# Mutating a minibinder against a Pseudomonas DNA methylase

The target is a DNA methylase from Pseudomonas, possibly just one domain of it.

Target sequence: MPPKHRPLPAWHKQRARELRTTATDAEVRLWYCLRSGRLGGLKFRRQHPLPPYILDFYCEAAKLAVELDGSQHGGEDDAARTLDLEREGIMVLRFWNDQALKETEAVLQEIYRVASERIALLTL

Starting binder: MPSLRMYYTSYSKDIEKAEKKIKKYKKTSKKNSKKKKSNFKKILILKILLKRFKKYLIEYKIHKILNQ

Here is the predicted structure of the unmutated complex.
């Protein structure tokens, strides 16, 4: 008996679950590190409303949004969102979900650097 | 090749803001000698930030070309 052609429907379901799980895990991991001023005293809010958008993580002092992206999602909607946020003076810093999980310390160091530079610029 | 790990949206507006503030502080220093020393330090920090922002903008533009 030849082996069944296997994986297209099952692979697709498993891949979709893995992407959803990775995105959830990445958001939880990053929030744990950002909450309560844990990153150098920076005050981040999660799921910050800025109609019509909701920002994943937002630091008002730096006017900095930090957002997590999946590797399969296109950037066209992201570009329009980014332009709208830039009109409001908000910089968007994006990381891949797997970067937030696998390189968490490097992601946090970059967030701190960008936020610190923006705070200096905005307050001088 | 720049990593896709980080997407900077744009540093063009931050560059413009830094340049405007430098110009403002130089103008104020000519009018008020008491502010000359404190404004010099602010200008120095702004010039450091401006150099970094221009580097980041070049990196961002290269990244866009390579991923068009």
């Amino acid at each position: 008996m030849p082996p069944k052609h296997r994986p297209l429907p099952a692979w697709h379901k498993q891949r979709a679950r893995e992407l959803r799980t990775t995105a959830t895990d990445a958001e939880v991991r990053l929030w744990y590190c950002l909450r309560s001023g844990r990153l150098g005293g920076l005050k981040f809010r999660r799921q910050h409303p800025l109609p019509p958008y909701i920002l994943d993580f937002y630091c008002e002092a730096a006017k900095l949004a930090v957002e997590l992206d999946g590797s399969q999602h296109g950037g066209e909607d992201d570009a329009a969102r980014t332009l709208d946020l830039e009109r409001e003076g908000i910089m968007v810093l994006r990381f891949w979900n797997d970067q937030a999980l696998k390189e968490t310390e490097a992601v946090l160091q970059e967030i701190y650097r960008v936020a610190s530079e923006r705070i200096a610029l905005l307050t001088l | 090749m720049p990593s896709l790990r980080m997407y900077y949206t744009s540093y063009s507006k931050d560059i413009e803001k830094a340049e405007k503030k430098i110009k403002k502080y130089k103008k104020t220093s000519k009018k008020n000698s008491k502010k000359k020393k404190s404004n010099f330090k602010k200008i120095l920090i702004l010039k450091i930030l401006l150099k970094r922002f221009k580097k980041y903008l070049i990196e961002y533009k290269i990244h866009k070309i390579l991923n068009q």

Every structure and binding change described here is a computed prediction, not a measurement.

## The binder's N-terminal loop and first helix

The first design changes the binder's Ser3 to Asn, and it ranks better. This loop serine only grazes the target's Gln99, while the longer asparagine brushes both Gln99 and Trp96. Meanwhile the binder's Tyr8 loses contact with the target's Leu93. Such light contacts don't really explain the gain, but the design becomes the current lead.

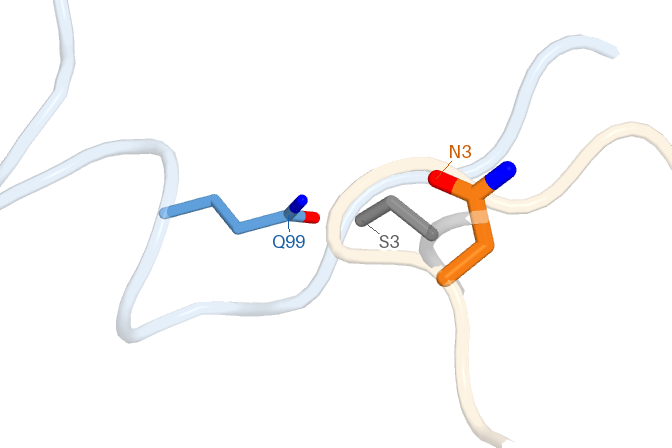
The binder's Ser3 to Asn beside target Gln99, with the old side chain in gray, the new one in orange and target residues in blue. Here and below, any dashes link polar atoms that lie close in one sampled model; some don't hold up in repeat predictions, and the text doesn't count them.

Tyr25 to Phe together with Leu46 to Lys is strongly disfavored by the calculation. In the current lead, both binder residues, one from each helix, rest against the target's last residue, Leu124, and Tyr25 also hydrogen bonds to its backbone. The variant cannot be placed reliably. Removing the hydroxyl or putting a charge against a leucine could each be responsible.

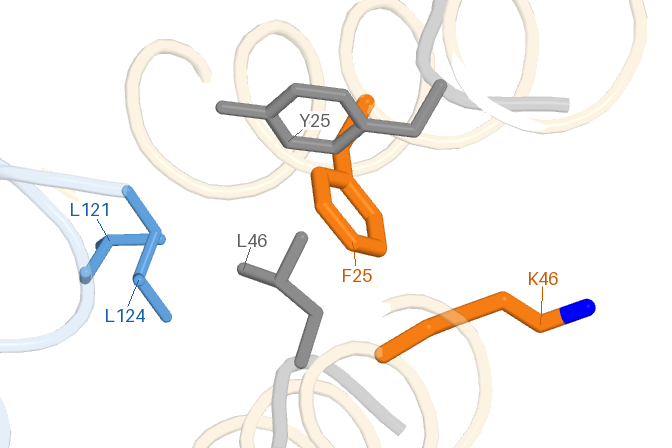
Tyr25 to Phe and Leu46 to Lys near target Leu121 and Leu124, with the variant laid onto the earlier design's pose.

With Asp14 to Ala alone, computed binding goes down sharply. The aspartate, in the binder's first helix, forms a salt bridge with the target's Arg118 and lies against Leu121. Alanine has neither the charge nor the reach, and no dependable pose emerges. I read this as a sign that the salt bridge helps fix the binder in place.

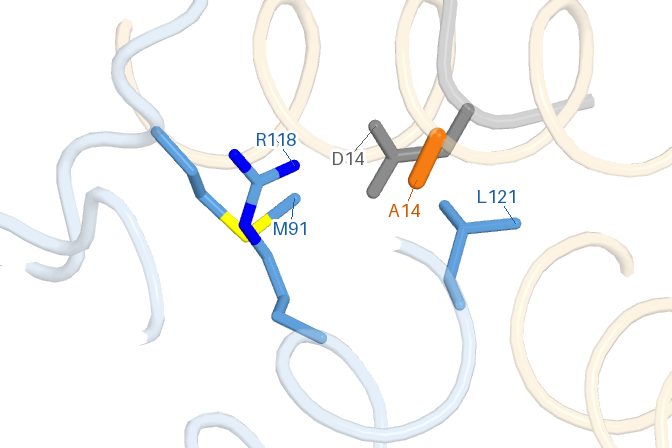
Asp14 to Ala near target Met91, Arg118 and Leu121, with the variant laid onto the earlier design's pose.

## The second helix and its neighbors at the interface

Changing Phe53 to Tyr makes the modelled interface deteriorate badly. From the binder's second helix, the phenylalanine presses against the target's Glu117 and Leu121, whereas tyrosine only skims these and Arg118. The binder's Tyr56 also loses its hold on Glu117, and its Arg5 ends up near the like-charged target Arg94. The site probably fits phenylalanine too closely to accept an added polar hydroxyl.

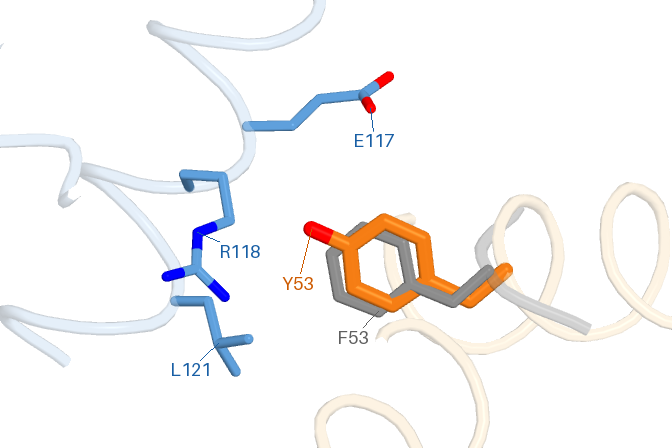
Phe53 to Tyr with target Glu117, Arg118 and Leu121.

Ser38 to Glu plus Ile65 to Lys ranks better. Both positions are in the binder's second helix, and neither makes lasting contact with the target before or after. The only addition is the binder's Lys13 touching the target's Glu86. Charged residues may suit these spots away from the interface, but the contacts give no clear explanation. Both mutations join the current lead.

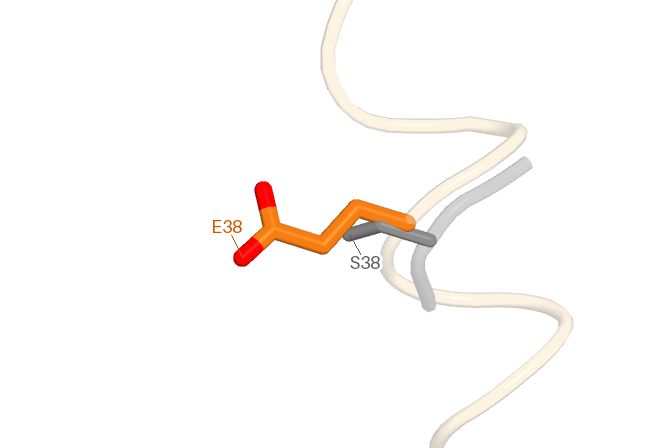
Ser38 to Glu, with no target residue close enough to be drawn.

The next design combines Arg5 to Gln with Tyr56 to Asn, and the predicted effect is negative. The binder's Arg5 has a salt bridge to the target's Asp69 and lies against Trp96 and the like-charged Arg94. Glutamine keeps only Trp96, adding a hydrogen bond to it. Tyr56 both covers and hydrogen bonds to the target's Arg113 and Glu117, which the shorter asparagine hardly reaches. Either loss could account for the drop.

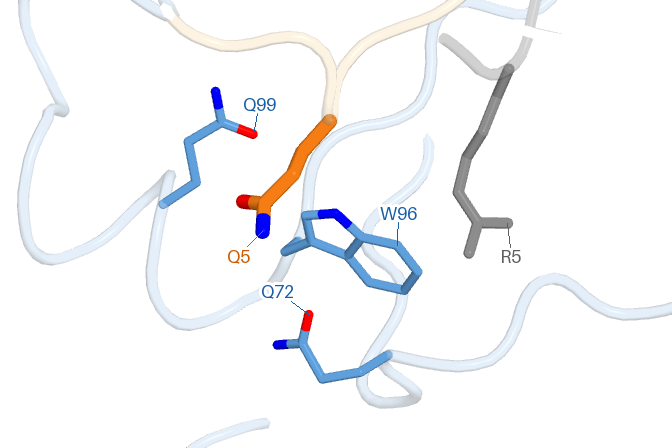
Arg5 to Gln near target Gln72, Trp96 and Gln99, with the old binder laid onto the new pose.

## Where the loop meets the first helix, and the Glu117 patch

Tyr8 to Glu, Tyr11 to Phe and Asp14 to Ala together rank far worse. Binder position 8 has no persistent contact either way. Phe11 gives up the tyrosine's contact with the target's Met91, and Ala14 loses the Arg118 salt bridge and scarcely meets Leu121. At the target's Glu86, a hydrogen bond from the binder's Ser10 appears while the Lys13 contact goes. Asp14 to Ala is very costly by itself, so this says little about the other two mutations.

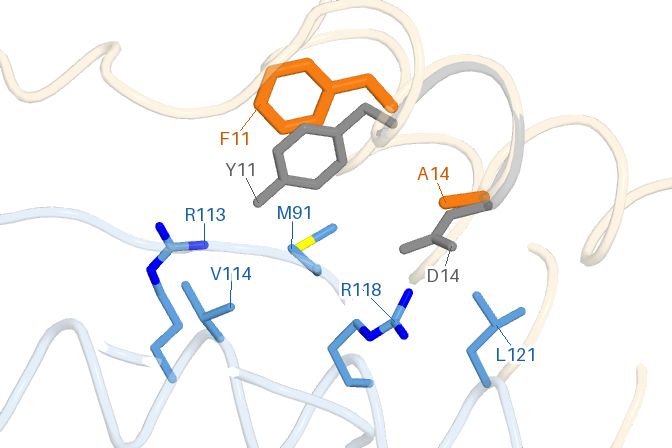
Asp14 to Ala and Tyr11 to Phe with target Met91, Arg113, Val114, Arg118 and Leu121.

Lys13 to Leu with Arg52 to Asn leaves computed binding about the same. Leu13 drops the lysine's contact with the target's Glu86, and at binder position 52 a salt bridge to the target's Glu117 becomes a hydrogen bond. Unless the two effects cancel, neither positive charge seems essential. The current lead stays as it is.

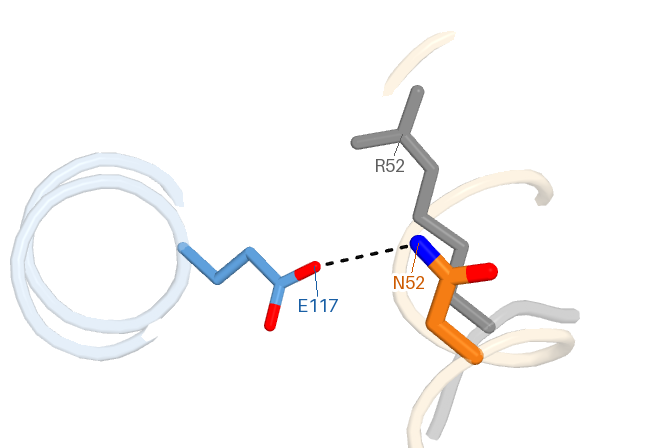
Arg52 to Asn beside target Glu117.

Ser10 to Gly is heavily disfavored. This binder loop serine sits against the target's Met91, which glycine only just touches. Farther away, the binder's Lys21 loses a hydrogen bond to the backbone of the target's Leu122, and Tyr56 no longer lies against Glu117. Glycine allows many more backbone conformations, so a looser loop may be unsettling the whole interface.

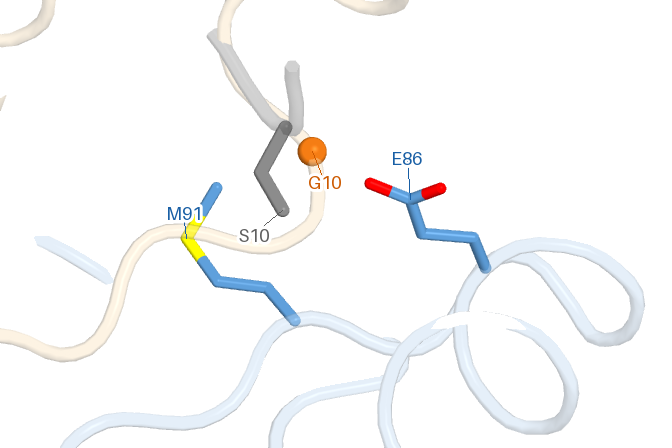
Ser10 to Gly with target Glu86 and Met91.

With Tyr8 to His, Ser10 to Asp and Leu57 to His, the modelled interface improves. Neither histidine makes regular contact with the target. Asp10 trades the Met91 contact for a place near the target's Glu86, a normally unfavorable pairing of like charges, and the binder's Lys13 leaves Glu86.

The pose also shifts, bringing the binder's Met6 against the target's Trp96 and its Tyr7 against Arg94. That closer fit along the target's strand may be the benefit, though no single mutation can take the credit. All three carry into the current lead.

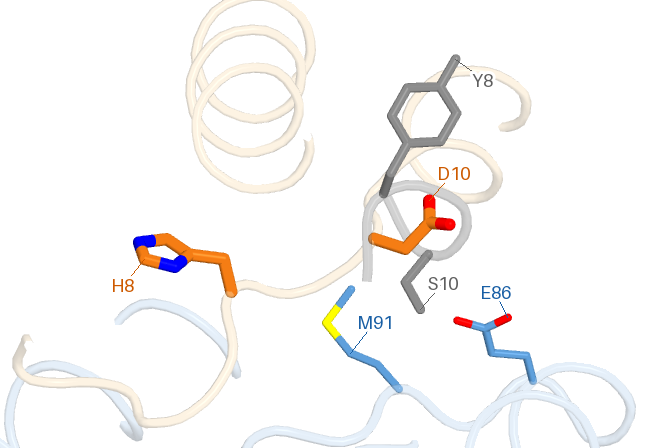
Ser10 to Asp and Tyr8 to His near target Glu86 and Met91.

## Side chains facing the target's C-terminal helix and Met91

Phe53 to Val sends computed binding steeply down. The small, branched valine loses the target's Leu121 and only brushes Glu117. The binder's Tyr56 again lets go of Glu117, and its Lys17 loses the target's Leu122. Taken with the tyrosine result, this suggests that position 53 needs both the bulk of a ring and a nonpolar tip.

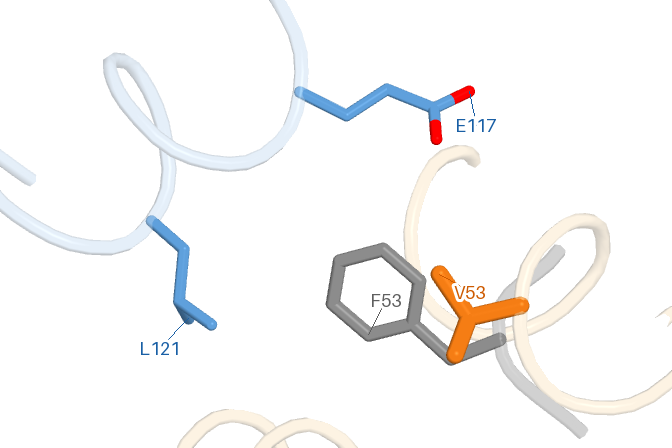
Phe53 to Val with target Glu117 and Leu121.

A design carrying Thr9 to Met, Asp14 to Val and Asn67 to Tyr ranks much worse. The binder's Thr9 touches the target's Met91 and hydrogen bonds to the backbone of Val92. Methionine spreads over Met91, Val92 and Leu93 but forfeits that bond. Val14 exchanges Arg118 and Leu121 for Met91, and position 67 stays off the interface. The binder's Met6 also gains the target's Ala106 and loses Trp96. The added nonpolar contact apparently cannot replace the lost polar pairings.

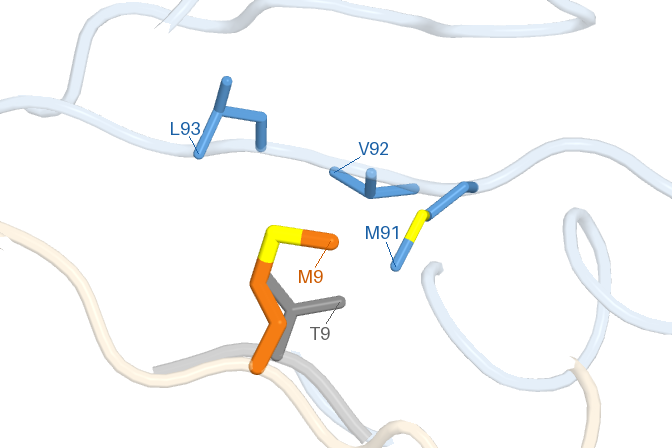
Thr9 to Met with target Met91, Val92 and Leu93.

For Asp14 to Tyr with Tyr25 to Phe, the predicted effect is strongly negative. Tyr14 lies against the target's Met91 and Leu121 but cannot form the Arg118 salt bridge. Phe25 still meets the target's Leu124, without the hydrogen bond. The binder's Met6 swaps Trp96 for Glu110, and its Lys17 loses Leu122. The missing salt bridge is my main suspect, although the missing hydroxyl may contribute.

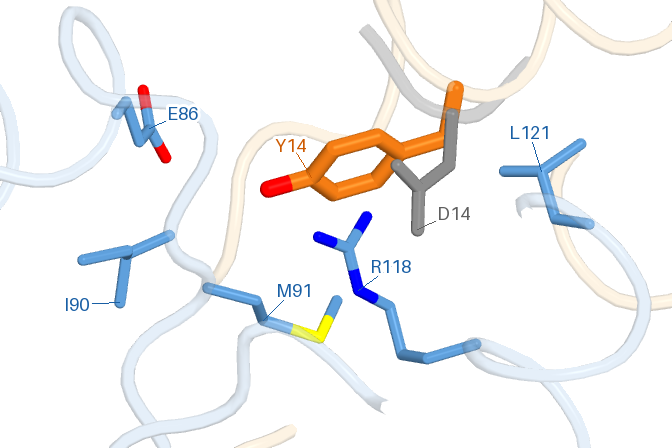
Asp14 to Tyr among target Glu86, Ile90, Met91, Arg118 and Leu121.

Arg52 to His makes essentially no difference to the ranking and is not kept. As with asparagine, a hydrogen bond to the target's Glu117 replaces the salt bridge. This time the mutation stands alone, which is better evidence that a polar partner for Glu117 is enough at this binder position.

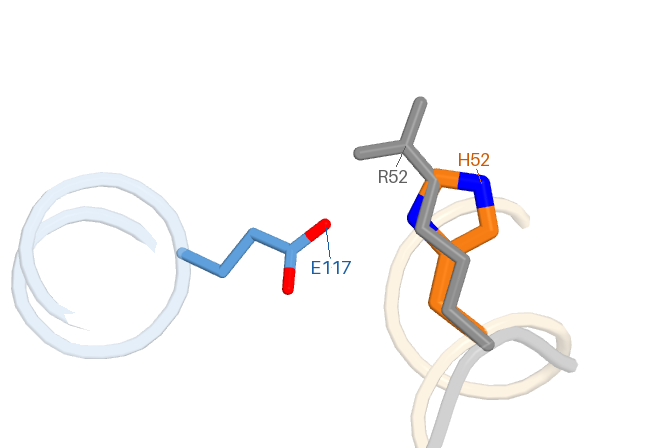
Arg52 to His beside target Glu117.

Arg5 to Phe, Phe53 to Lys and Tyr56 to Phe make the modelled interface deteriorate severely. The binder's Arg5 now only grazes the target's Gln99, while Phe5 settles against Phe95 and Ala106. The binder's Tyr11 also gains a hydrogen bond to the target's Arg113. However, Lys53 makes just glancing contact with Glu117, Arg118 and Leu121, and Phe56 touches only Arg113, with both of the tyrosine's hydrogen bonds gone. The losses along the target's helix probably outweigh the gains.

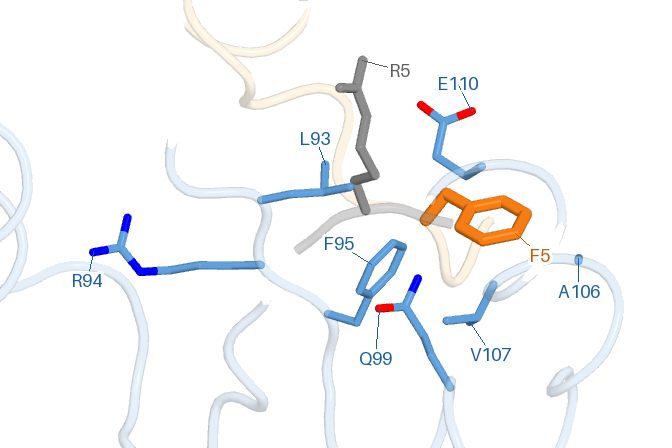
Arg5 to Phe among target Leu93, Arg94, Phe95, Gln99, Ala106, Val107 and Glu110.

## Around target Leu121 and Gln99

Ala18 to Trp ranks far below the current lead. The alanine, in the binder's first helix, makes only faint contact with the target's Leu121, and the tryptophan variant has no trustworthy pose. A light contact need not mean spare room: the large indole probably crowds the space where both binder helices meet Leu121.

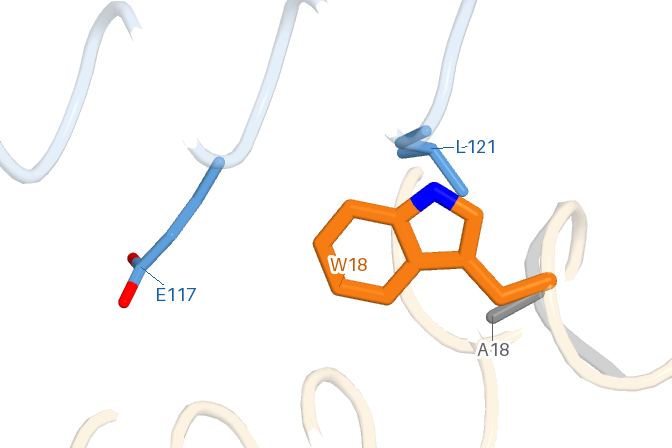
Ala18 to Trp near target Glu117 and Leu121, with the variant laid onto the earlier design's pose.

Computed binding also falls a long way with Asn3 to Trp, Asp14 to Phe and Tyr25 to Phe. In the current lead, these binder positions supply a backbone hydrogen bond with the target's Gln99, the Arg118 salt bridge and the hydrogen bond to Leu124. The variant's placement is too uncertain to read new contacts from, but the result matches every other replacement of Asp14.

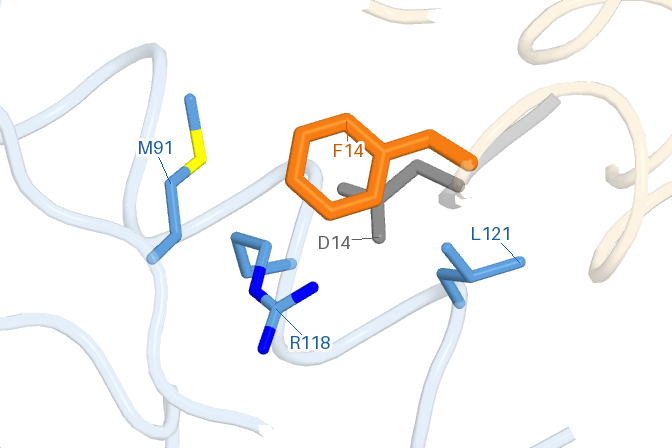
Asp14 to Phe near target Met91, Arg118 and Leu121.

The calculation strongly disfavors the combination of Tyr11 to Gln, Tyr25 to Gly and Phe53 to Tyr. The original binder residues contact the target's Met91, Leu124 and the Glu117/Leu121 pair, respectively, and the variant finds no convincing pose. Phe53 to Tyr could explain this by itself, and glycine at 25 may also weaken the first helix.

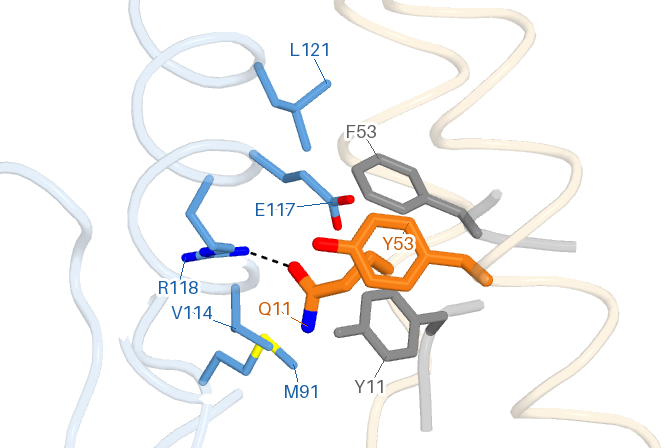
Tyr11 to Gln and Phe53 to Tyr near target Met91, Val114, Glu117, Arg118 and Leu121.

Changing Asn3 back to Ser leaves the ranking about level, so the current lead keeps Asn3. The backbone hydrogen bond with the target's Gln99 disappears, and serine makes no lasting contact. That bond therefore seems dispensable, and the earlier benefit of asparagine may depend on the surrounding sequence or pose.

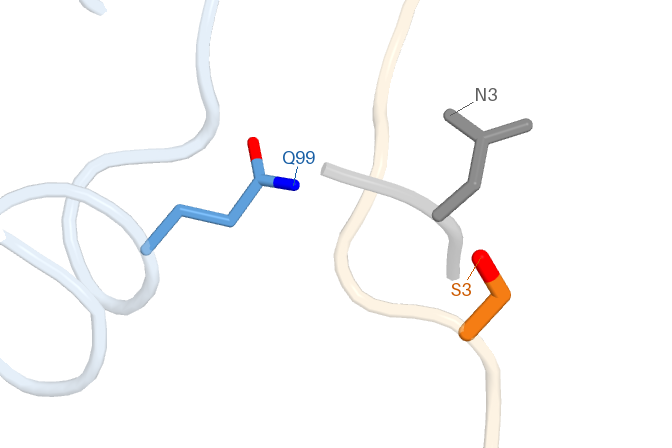
Asn3 to Ser beside target Gln99.

## The whole interface

The best design overall carries Ser3 to Asn, Tyr8 to His, Ser10 to Asp, Ser38 to Glu, Leu57 to His and Ile65 to Lys. It ranks far better than the starting binder, and its interface is predicted with confidence.

Final binder: MPNLRMYHTDYSKDIEKAEKKIKKYKKTSKKNSKKKKENFKKILILKILLKRFKKYHIEYKIHKKLNQ

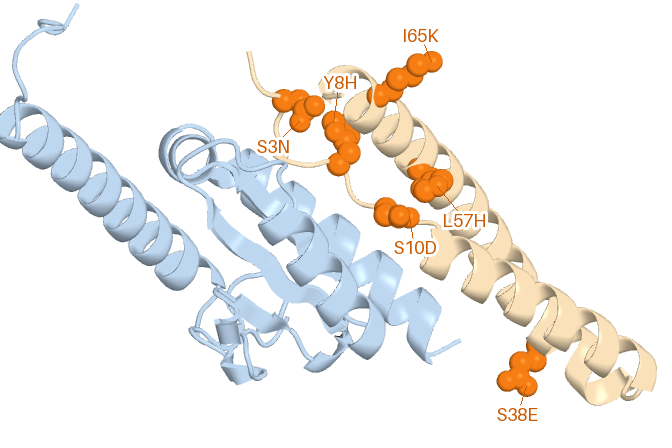
The final complex, with the target in pale blue, the binder in pale orange and the side chains that differ from the start as orange spheres.

The predictions favor a binder that holds the target's C-terminal helix with a few specific side chains. The clearest are an acidic residue at binder position 14, paired with the target's Arg118, and phenylalanine at 53, against Glu117 and Leu121. Position 18 appears to need a small residue, while 52 accepts Arg, His or Asn as a partner for Glu117.

Binder Tyr56 hydrogen bonds to the target's Arg113 and Glu117, and Tyr25 to the backbone of Leu124. Both look worth keeping, though neither is mutated alone. Around them, the binder's Lys17, Lys21, Ile45, Leu46 and Leu49 cover the end of the target's helix and Leu124.

The favored arrangement also lays the binder's N-terminal loop along the target's strand from Met91 to Trp96, with Leu4 and Met6 against Phe95 and Thr9 bonded to the Val92 backbone. The predictions argue against glycine at binder position 10, a bulky ring at 18, a smaller or more polar residue at 53, and trading the Asp14 salt bridge for extra nonpolar contact.